Design review of a minibinder against an archaeal RNA 2',3'-cyclic phosphodiesterase

The target is an RNA 2',3'-cyclic phosphodiesterase from Archaea.

Target sequence: MPRSFIAIEANEEVRNSLNEVQKELEQTGADLKLVRSENIHMTLRFLGDISEDRVGLFEDVINKASKTDPFQIRVKGLGVFPDPGFIRVVWAGVSEGSEKVTSLRREVDKELDKINHPPDDKEFTPHFTIARVKSGKAKSEINSIVENKSDEEWGIVKVDRIELKESELTSKGPIYTTLEKAELG

Starting binder, 64 residues: MKIKLKPPKETTDKELEEIEKALKKDPDAELEMEDEAMDEVAQYEKYVEGFIEALVEYVRRLRQ

In silico complex, binder last:
């Protein structure tokens, strides 16, 4: 059941700011599953199920893709997937540095192509998931919070590392294990 | 009703068809899947007819 993905970690400033938003979301009465503070991250690339004998190839992918200078991102605003008419995911966005994250994702995709990993052709939207929505209850209240906080800033993250992670779904939520870290530079 | 989604590489075409039929029959069915997978399906849903089609796309793409 474990799934693998490549991620950028949030920092304490951003996690603390987003915890306050999560409290507001919870107070709406919406049917939510909040992301635990320590699990707040940006998924750079979802990989799906990777076989154990191929893990070393994916470790090589992130080490090769990390040959770029560290950069900063500004975490700002809120969004939803797929759209405000039917909310499944609430997330915090990226303003400044979004193009650099996208470029880093392209380098990862380039290295994944070399090992014949299936491409992902949907549009990449840099984001930090903070809540998942289990029903349509309180949808308008969620949308109001998202709209009211569209200009709100959550902090600055220095992107100096990417991580290969594995997730395991348990009855108490996901357990994330870091398989490899790659420093930018 | 709870429907548990197995990893894409462990999901047969027959199982996927059964899930699709169950979701069409009971739109309020609770689908149990990994958090990261839900985020991926939600992103695909923007580009297809709806959740069921997005789920099918997610499974087929990742079974490769």
């Amino acid at each position: 059941m474990p799934r693998s993905f490549i991620a950028i970690e949030a920092n304490e400033e951003v996690r603390n700011s987003l915890n306050e938003v999560q409290k507001e979301l919870e107070q709406t009465g919406a049917d939510l599953k909040l992301v635990r503070s320590e699990n707040i991250h940006m998924t750079l690339r979802f990989l799906g199920d990777i076989s154990e004998d191929r893990v070393g190839l994916f470790e090589d992918v992130i080490n090769k893709a990390s040959k770029t200078d560290p950069f900063q991102i500004r975490v700002k605003g809120l969004g939803v997937f797929p759209d405000p008419g039917f909310i499944r995911v609430v997330w915090a966005g990226v303003s400044e540095g979004s193009e650099k994250v996208t470029s880093l994702r392209r380098e990862v995709d380039k290295e994944l192509d070399k090992i014949n990993h299936p491409p992902d052709d949907k549009e990449f939207t840099p984001h930090f998931t903070i809540a998942r929505v289990k029903s349509g209850k309180a949808k308008s209240e969620i949308n109001s919070i998202v709209e009211n906080k569209s200009d709100e800033e959550w902090g600055i993250v220095k992107v100096d590392r990417i991580e290969l992670k594995e997730s395991e779904l348990t009855s108490k939520g996901p357990i994330y294990t870091t398989l490899e870290k790659a420093e930018l530079g | 009703m709870k429907i548990k989604l197995k990893p894409p590489k462990e999901t047969t075409d027959k199982e996927l068809e059964e899930i699709e039929k169950a979701l069409k029959k009971d739109p309020d069915a609770e689908l149990e899947m990994e958090d990261e997978a839900m985020d991926e399906v939600a992103q695909y849903e923007k580009y297809v007819e709806g959740f069921i089609e997005a789920l099918v796309e997610y499974v087929r793409r990742l079974r490769q």

Every structure and outcome described here is a computed prediction, with no binding experiment behind it.

Trial 1 makes the mutation P7D in the starting binder, and the predicted effect is negative. Binder P7 sits in a loop and rests against M1 of the target. With aspartate there, the binder can no longer be placed reliably, so its new contacts are unknown. Proline restricts the backbone and offers a nonpolar ring that suits a methionine neighbour, whereas aspartate is charged and leaves the loop freer to move. Either difference could account for the loss. The starting binder remains the best design so far.

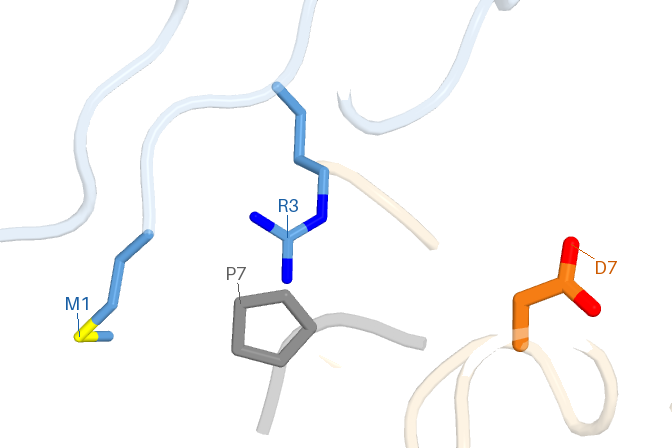
P7D laid onto the earlier design's pose, with the old side chain in gray, the new one in orange and target residues M1 and R3 in blue. In every panel, a dashed line is a polar contact in that particular model; a bond that most other predictions lack is treated as absent in the text.

Trial 2 tries Y47R, which ranks about the same as the starting binder. In the loop between binder helices 2 and 3, Y47 lies against target K122 and hydrogen bonds to target E123. The arginine only grazes target D83, and the binder moves on the target surface. The backbone of binder P27 gains a hydrogen bond to target R88, and binder D28 settles against target G136 with a hydrogen bond between their backbones. In exchange, binder E34 and D35 lose their packing against target R3 and P174 respectively, and binder E36 loses its hydrogen bond to target H41. Gains and losses appear to cancel, and the mutation is not kept.

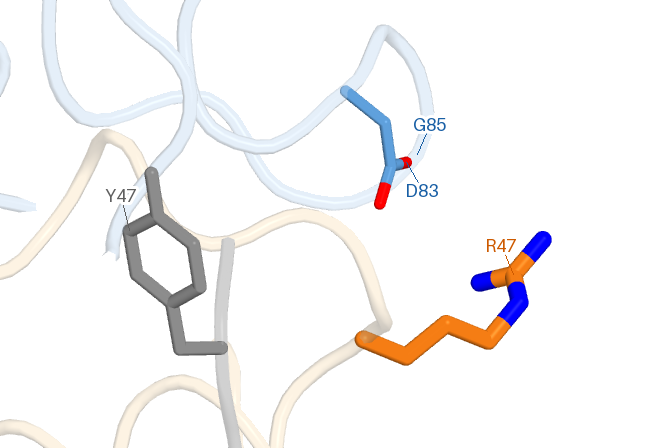
Y47R with the old binder laid onto the new pose, showing target D83 and G85.

In trial 3, D35V has a strongly negative predicted effect. D35, at the beginning of binder helix 2, forms salt bridges with target K33 and R132. It also hydrogen bonds to that arginine through its backbone and fits against both it and target P174. The valine variant has no dependable binding arrangement. Valine cannot pair with the positive charges, and its branched side chain is a poor match for the start of a helix. Loss of the carboxylate is the likeliest cause, and D35 stays.

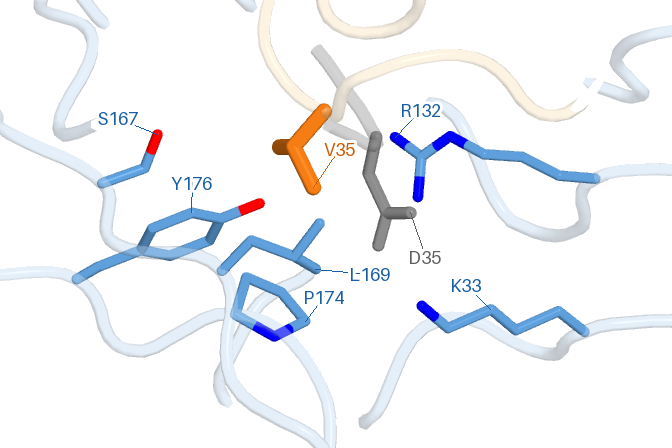
D35V laid onto the earlier pose, among target residues including K33, R132 and P174.

Trial 4 changes the next residue with E36P, and the variant ranks far worse. Binder E36, also in helix 2, lies against target F5 and F46, hydrogen bonds to target H41, T43 and Y176, and forms a salt bridge with target R132. Glutamate suits such a site because its nonpolar stem can pass aromatic rings while its charged tip reaches polar partners. The prediction settles on no clear complex for the variant. Proline has neither the reach nor the charge, and it may also distort the local backbone. The mutation is dropped.

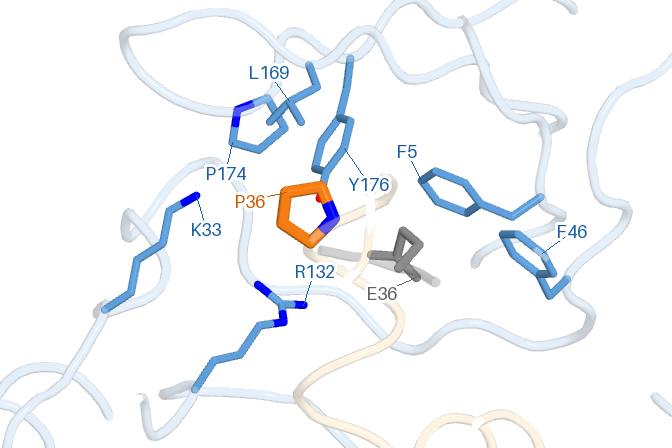
E36P laid onto the earlier pose, with target F5, F46, R132 and Y176 among the residues drawn.

Trial 5 returns to binder position 35 with D35Y, and the predicted effect is large and negative. Where aspartate bridges target K33 and R132, tyrosine leaves the binder without a trustworthy placement. Its ring may crowd the site, but bulk alone would not explain why the much smaller valine also fares so badly. Both replacements remove the negative charge, which suggests that this basic patch of the target needs an acidic partner. The starting binder is still the best design so far.

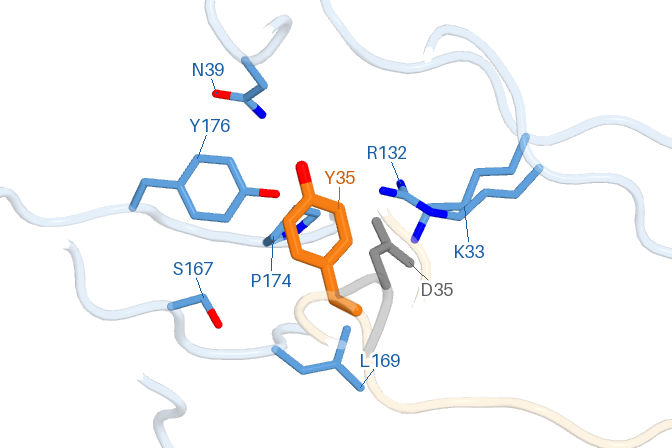
D35Y laid onto the earlier pose, near target K33, N39, R132 and P174.

With E34G, trial 6 ranks worse than the starting binder. E34 occupies the binder loop just before helix 2, where it contacts target L169 and R3 and makes a salt bridge with the arginine. No contacts can be assigned to the glycine variant because its position on the target is uncertain. Removing the side chain takes away both packing and charge pairing, and the added flexibility may loosen the entry to the helix. E34 is retained.

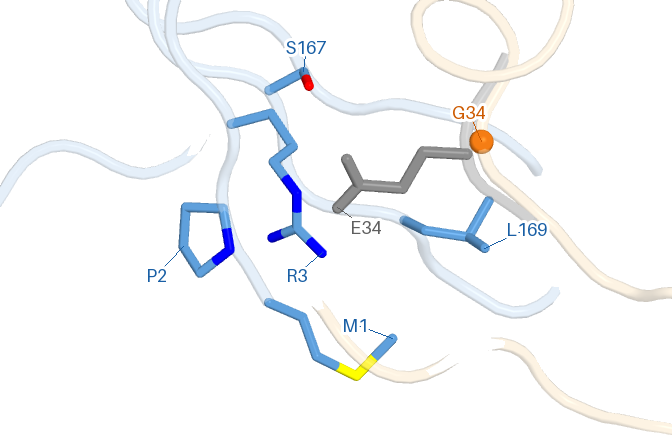
E34G laid onto the earlier pose, with target residues including R3, S167 and L169.

Trial 7 introduces D39Y, with a negative predicted effect. Binder D39 lies one turn along helix 2 from D35. It touches target V89, hydrogen bonds to target T129 and joins the acidic residues paired with target R132. The tyrosine variant does not dock convincingly. A large neutral ring cannot reproduce the salt bridge, and its hydroxyl probably sits too far out to take over the aspartate's hydrogen bond. The mutation is set aside.

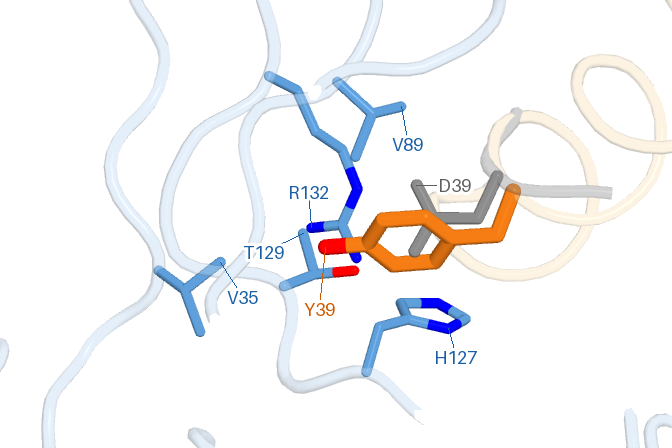
D39Y laid onto the earlier pose, beside target V89, H127, T129 and R132.

The mutation in trial 8 is A37E, which ranks far worse. A37 in binder helix 2 makes only glancing contact with target F46, and the glutamate variant yields no reliable complex. So light a contact does not explain so large a drop. Possibly there is room here only for a small residue, or another carboxylate is repelled by the binder's nearby acids. Extra negative charge is evidently not helpful everywhere on this helix, and alanine stays.

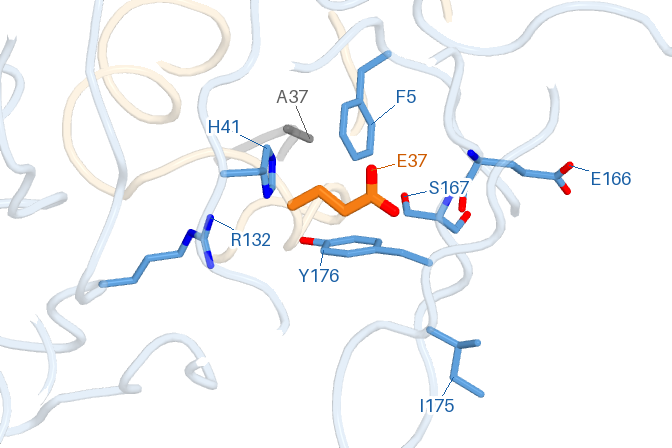
A37E laid onto the earlier pose, with target F5, H41, R132 and Y176 among those shown.

Trial 9 tests E34Q, and the predicted effect is strongly negative. Glutamine is nearly the same shape as glutamate and could in principle still lie against target R3 and L169, but it cannot form the salt bridge to the arginine. The variant's binding mode is unresolved. Together with E34G, this points to the charge at binder position 34 as important in the starting pose, although the contacts do not show why glutamine does worse than glycine. The best design so far is unchanged.

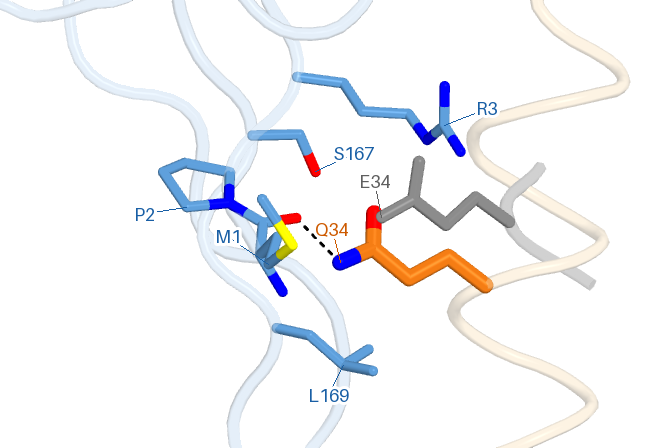
E34Q with target M1, P2, R3, S167 and L169.

In trial 10, the F51Y variant ranks worse. F51, in binder helix 3, lies against target R88, a plausible pairing because aromatic rings associate well with arginine. Tyrosine adds only a hydroxyl, yet the binder loses its well-defined placement. That hydroxyl might be buried without a partner or might disturb the binder's own packing, but the contacts leave the cause open. Phenylalanine is kept.

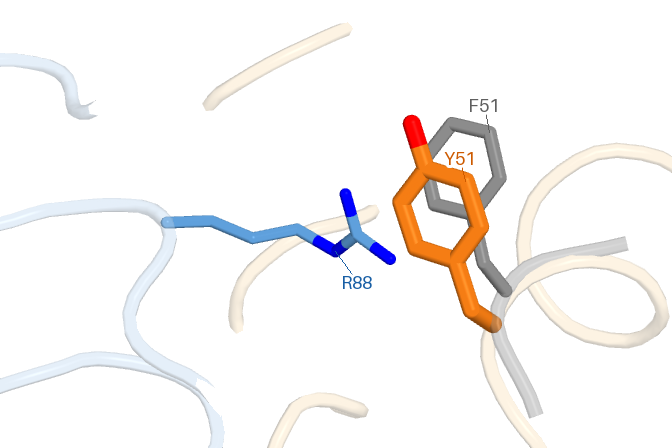
F51Y laid onto the earlier pose, next to target R88.

Trial 11 makes D39H, and its predicted effect is negative. The binder aspartate's links to target T129 and R132 have no identifiable replacement, since the modelled complex is too uncertain to read. Histidine is smaller than tyrosine and can hydrogen bond, but it too brings a ring and no negative charge. Both results at binder position 39 fit a preference for a compact acid beside target R132. The starting binder remains the best design so far.

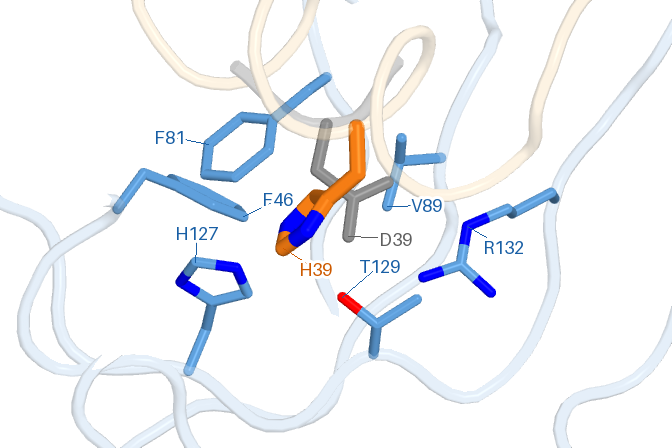
D39H among target F46, F81, V89, H127, T129 and R132.

Trial 12 tries Y47S, which ranks far better. The binder loop gives up the tyrosine's contacts with target K122 and E123, and the serine merely brushes target P82. The whole binder shifts. Its P27 now lies against target F86 and makes a backbone hydrogen bond to target R88, while its D28 pairs backbone to backbone with target G136. Binder E34 loses its packing against target R3 and L169, and binder E36 loses its hydrogen bond to target H41.

The benefit seems to come from this repositioning, since serine itself contributes so little contact. Y47R gains the same backbone hydrogen bonds without improving, however, so those bonds cannot be the whole explanation. A small residue may let the binder settle in a way that the long arginine does not, perhaps helped by the contact with target F86. Y47S is carried forward in the new best design so far.

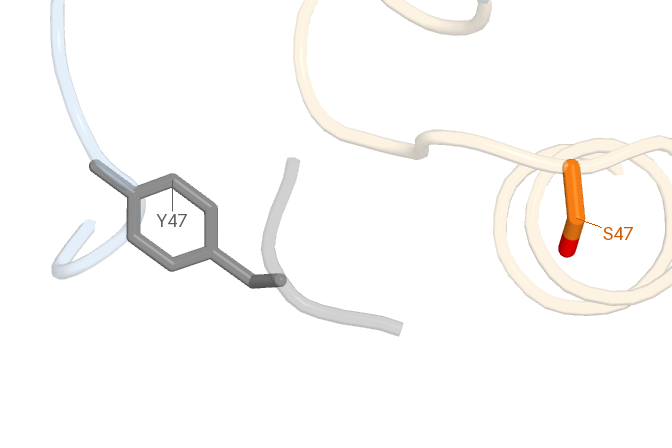
Y47S with the old binder laid onto the new pose and no target residue near enough to be drawn.

Trial 13 adds L62N to the Y47S design, and the predicted effect is positive. Near the end of binder helix 3, L62 contacts target F46 and G48 in the starting pose but has no consistent partner after the shift. Asparagine forms a hydrogen bond to target R3, while binder Y58 changes from hydrogen bonding with that arginine to lying against it. The likely gain is that an idle hydrophobic side chain becomes a polar one able to accept a hydrogen bond from arginine. L62N is kept alongside Y47S.

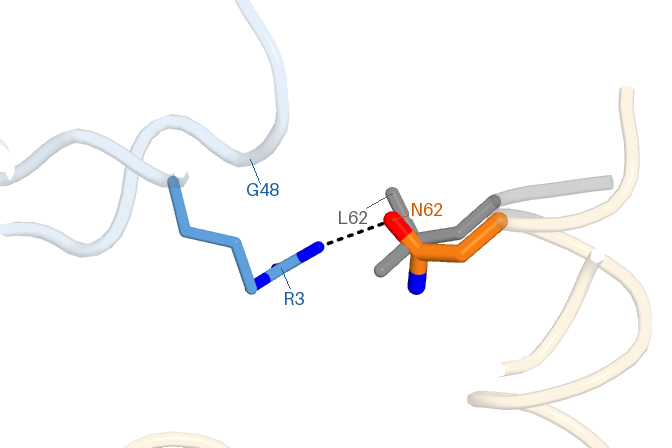
L62N with target R3 and G48.

Trial 14 makes E45A in that double mutant, and the result ranks better. E45, in the binder loop after helix 2, has a salt bridge to target R88 in the starting pose but by now only skims target P82. Alanine fits against that proline. Binder K46 gains a salt bridge with target E123, and binder D39 gains packing against target R132 while losing its hydrogen bond and packing with target T129. Binder A42 also loses its packing against target F81. A methyl group plausibly suits the proline ring better than an unpaired carboxylate, though the surrounding adjustments may matter as much. E45A joins the best design so far.

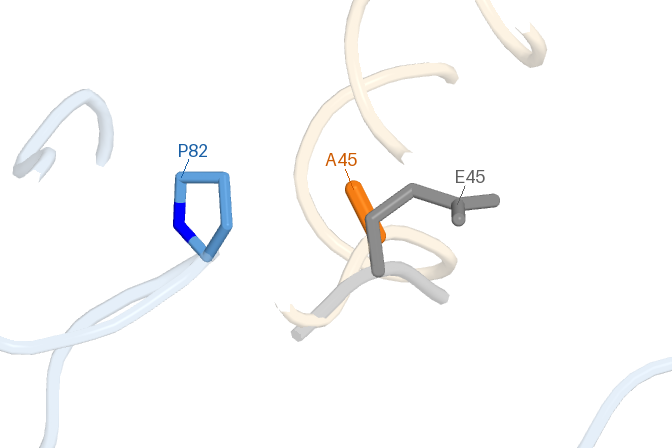
E45A beside target P82.

In trial 15, E30V leaves the ranking essentially unchanged. E30, on binder strand 2, lies along target K134 but is also close to the like charge of target D31. Valine removes that repulsion and contacts target S135 instead. Relief from an unfavourable charge may be offset by giving up the lysine contact. The mutation is not carried forward.

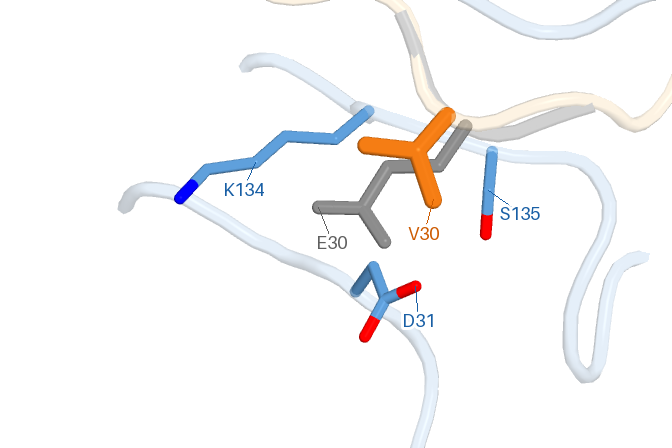
E30V with target D31, K134 and S135.

Trial 16 introduces L31W, and the predicted effect is negative. Binder L31, also on strand 2, shares a backbone hydrogen bond with target K134. Tryptophan preserves it and adds contact with target R88, and binder D35 gains packing against target K33. However, binder A29 loses its backbone hydrogen bond to target R88, and binder E30 no longer lies along target K134. The bulky ring probably disturbs the arginine and the fit of the strand, costing more than the added contact returns. Leucine stays.

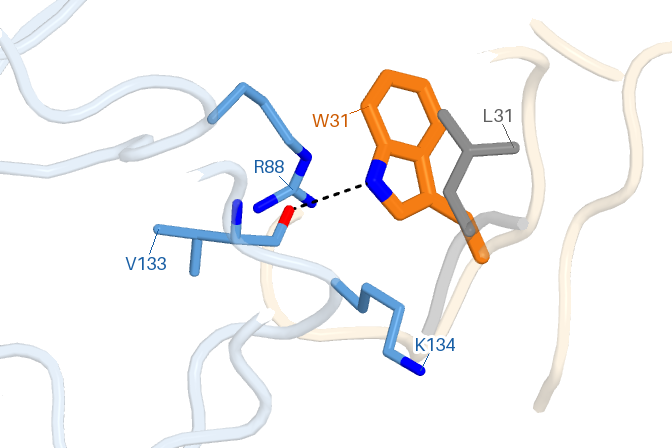
L31W with target R88, V133 and K134.

The best design overall carries E45A, Y47S and L62N. It ranks far better than the starting binder, and its interface is predicted with confidence.

Final sequence: MKIKLKPPKETTDKELEEIEKALKKDPDAELEMEDEAMDEVAQYAKSVEGFIEALVEYVRRNRQ

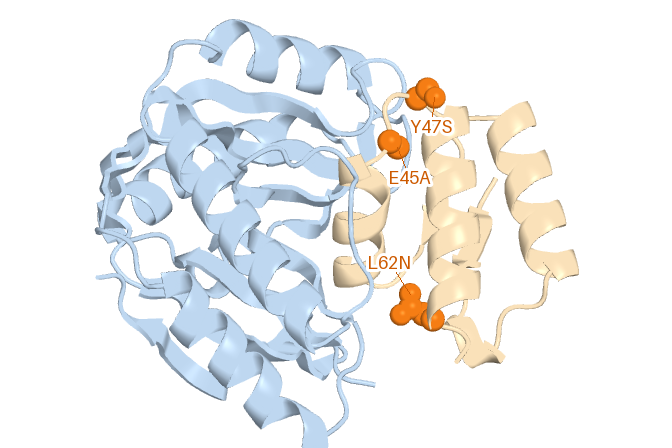
The whole final complex, with the target in pale blue, the binder in pale orange and the side chains that differ from the start as orange spheres.

The predictions favor a binder that presents acidic side chains to the target's basic residues. At the centre, binder D35 pairs with target K33 and R132, and binder D39 pairs with target R132, in both the starting and final poses. Glutamate is also preferred at binder positions 34 and 36, although both are tested only before the shift and end up against target L169 and S167 respectively. Further salt bridges, untested by mutation, join binder D28 to target K139, binder E32 to target K33 and K134, binder E40 to target R3, and binder E57 to target K122.

Around that centre, the predictions favor small residues at binder positions 45 and 47 near target P82, a hydrogen bond acceptor at binder position 62 facing target R3, and phenylalanine at binder position 51, which finally rests against target P82 and F86. They also favor preserving the backbone hydrogen bonds from binder residues 27 to 31 to target R88, K134 and G136. The binder changes they argue against are removing the acids at 34, 35, 36 or 39, putting an acid in place of P7 or A37, adding a hydroxyl to F51, and enlarging L31 to tryptophan.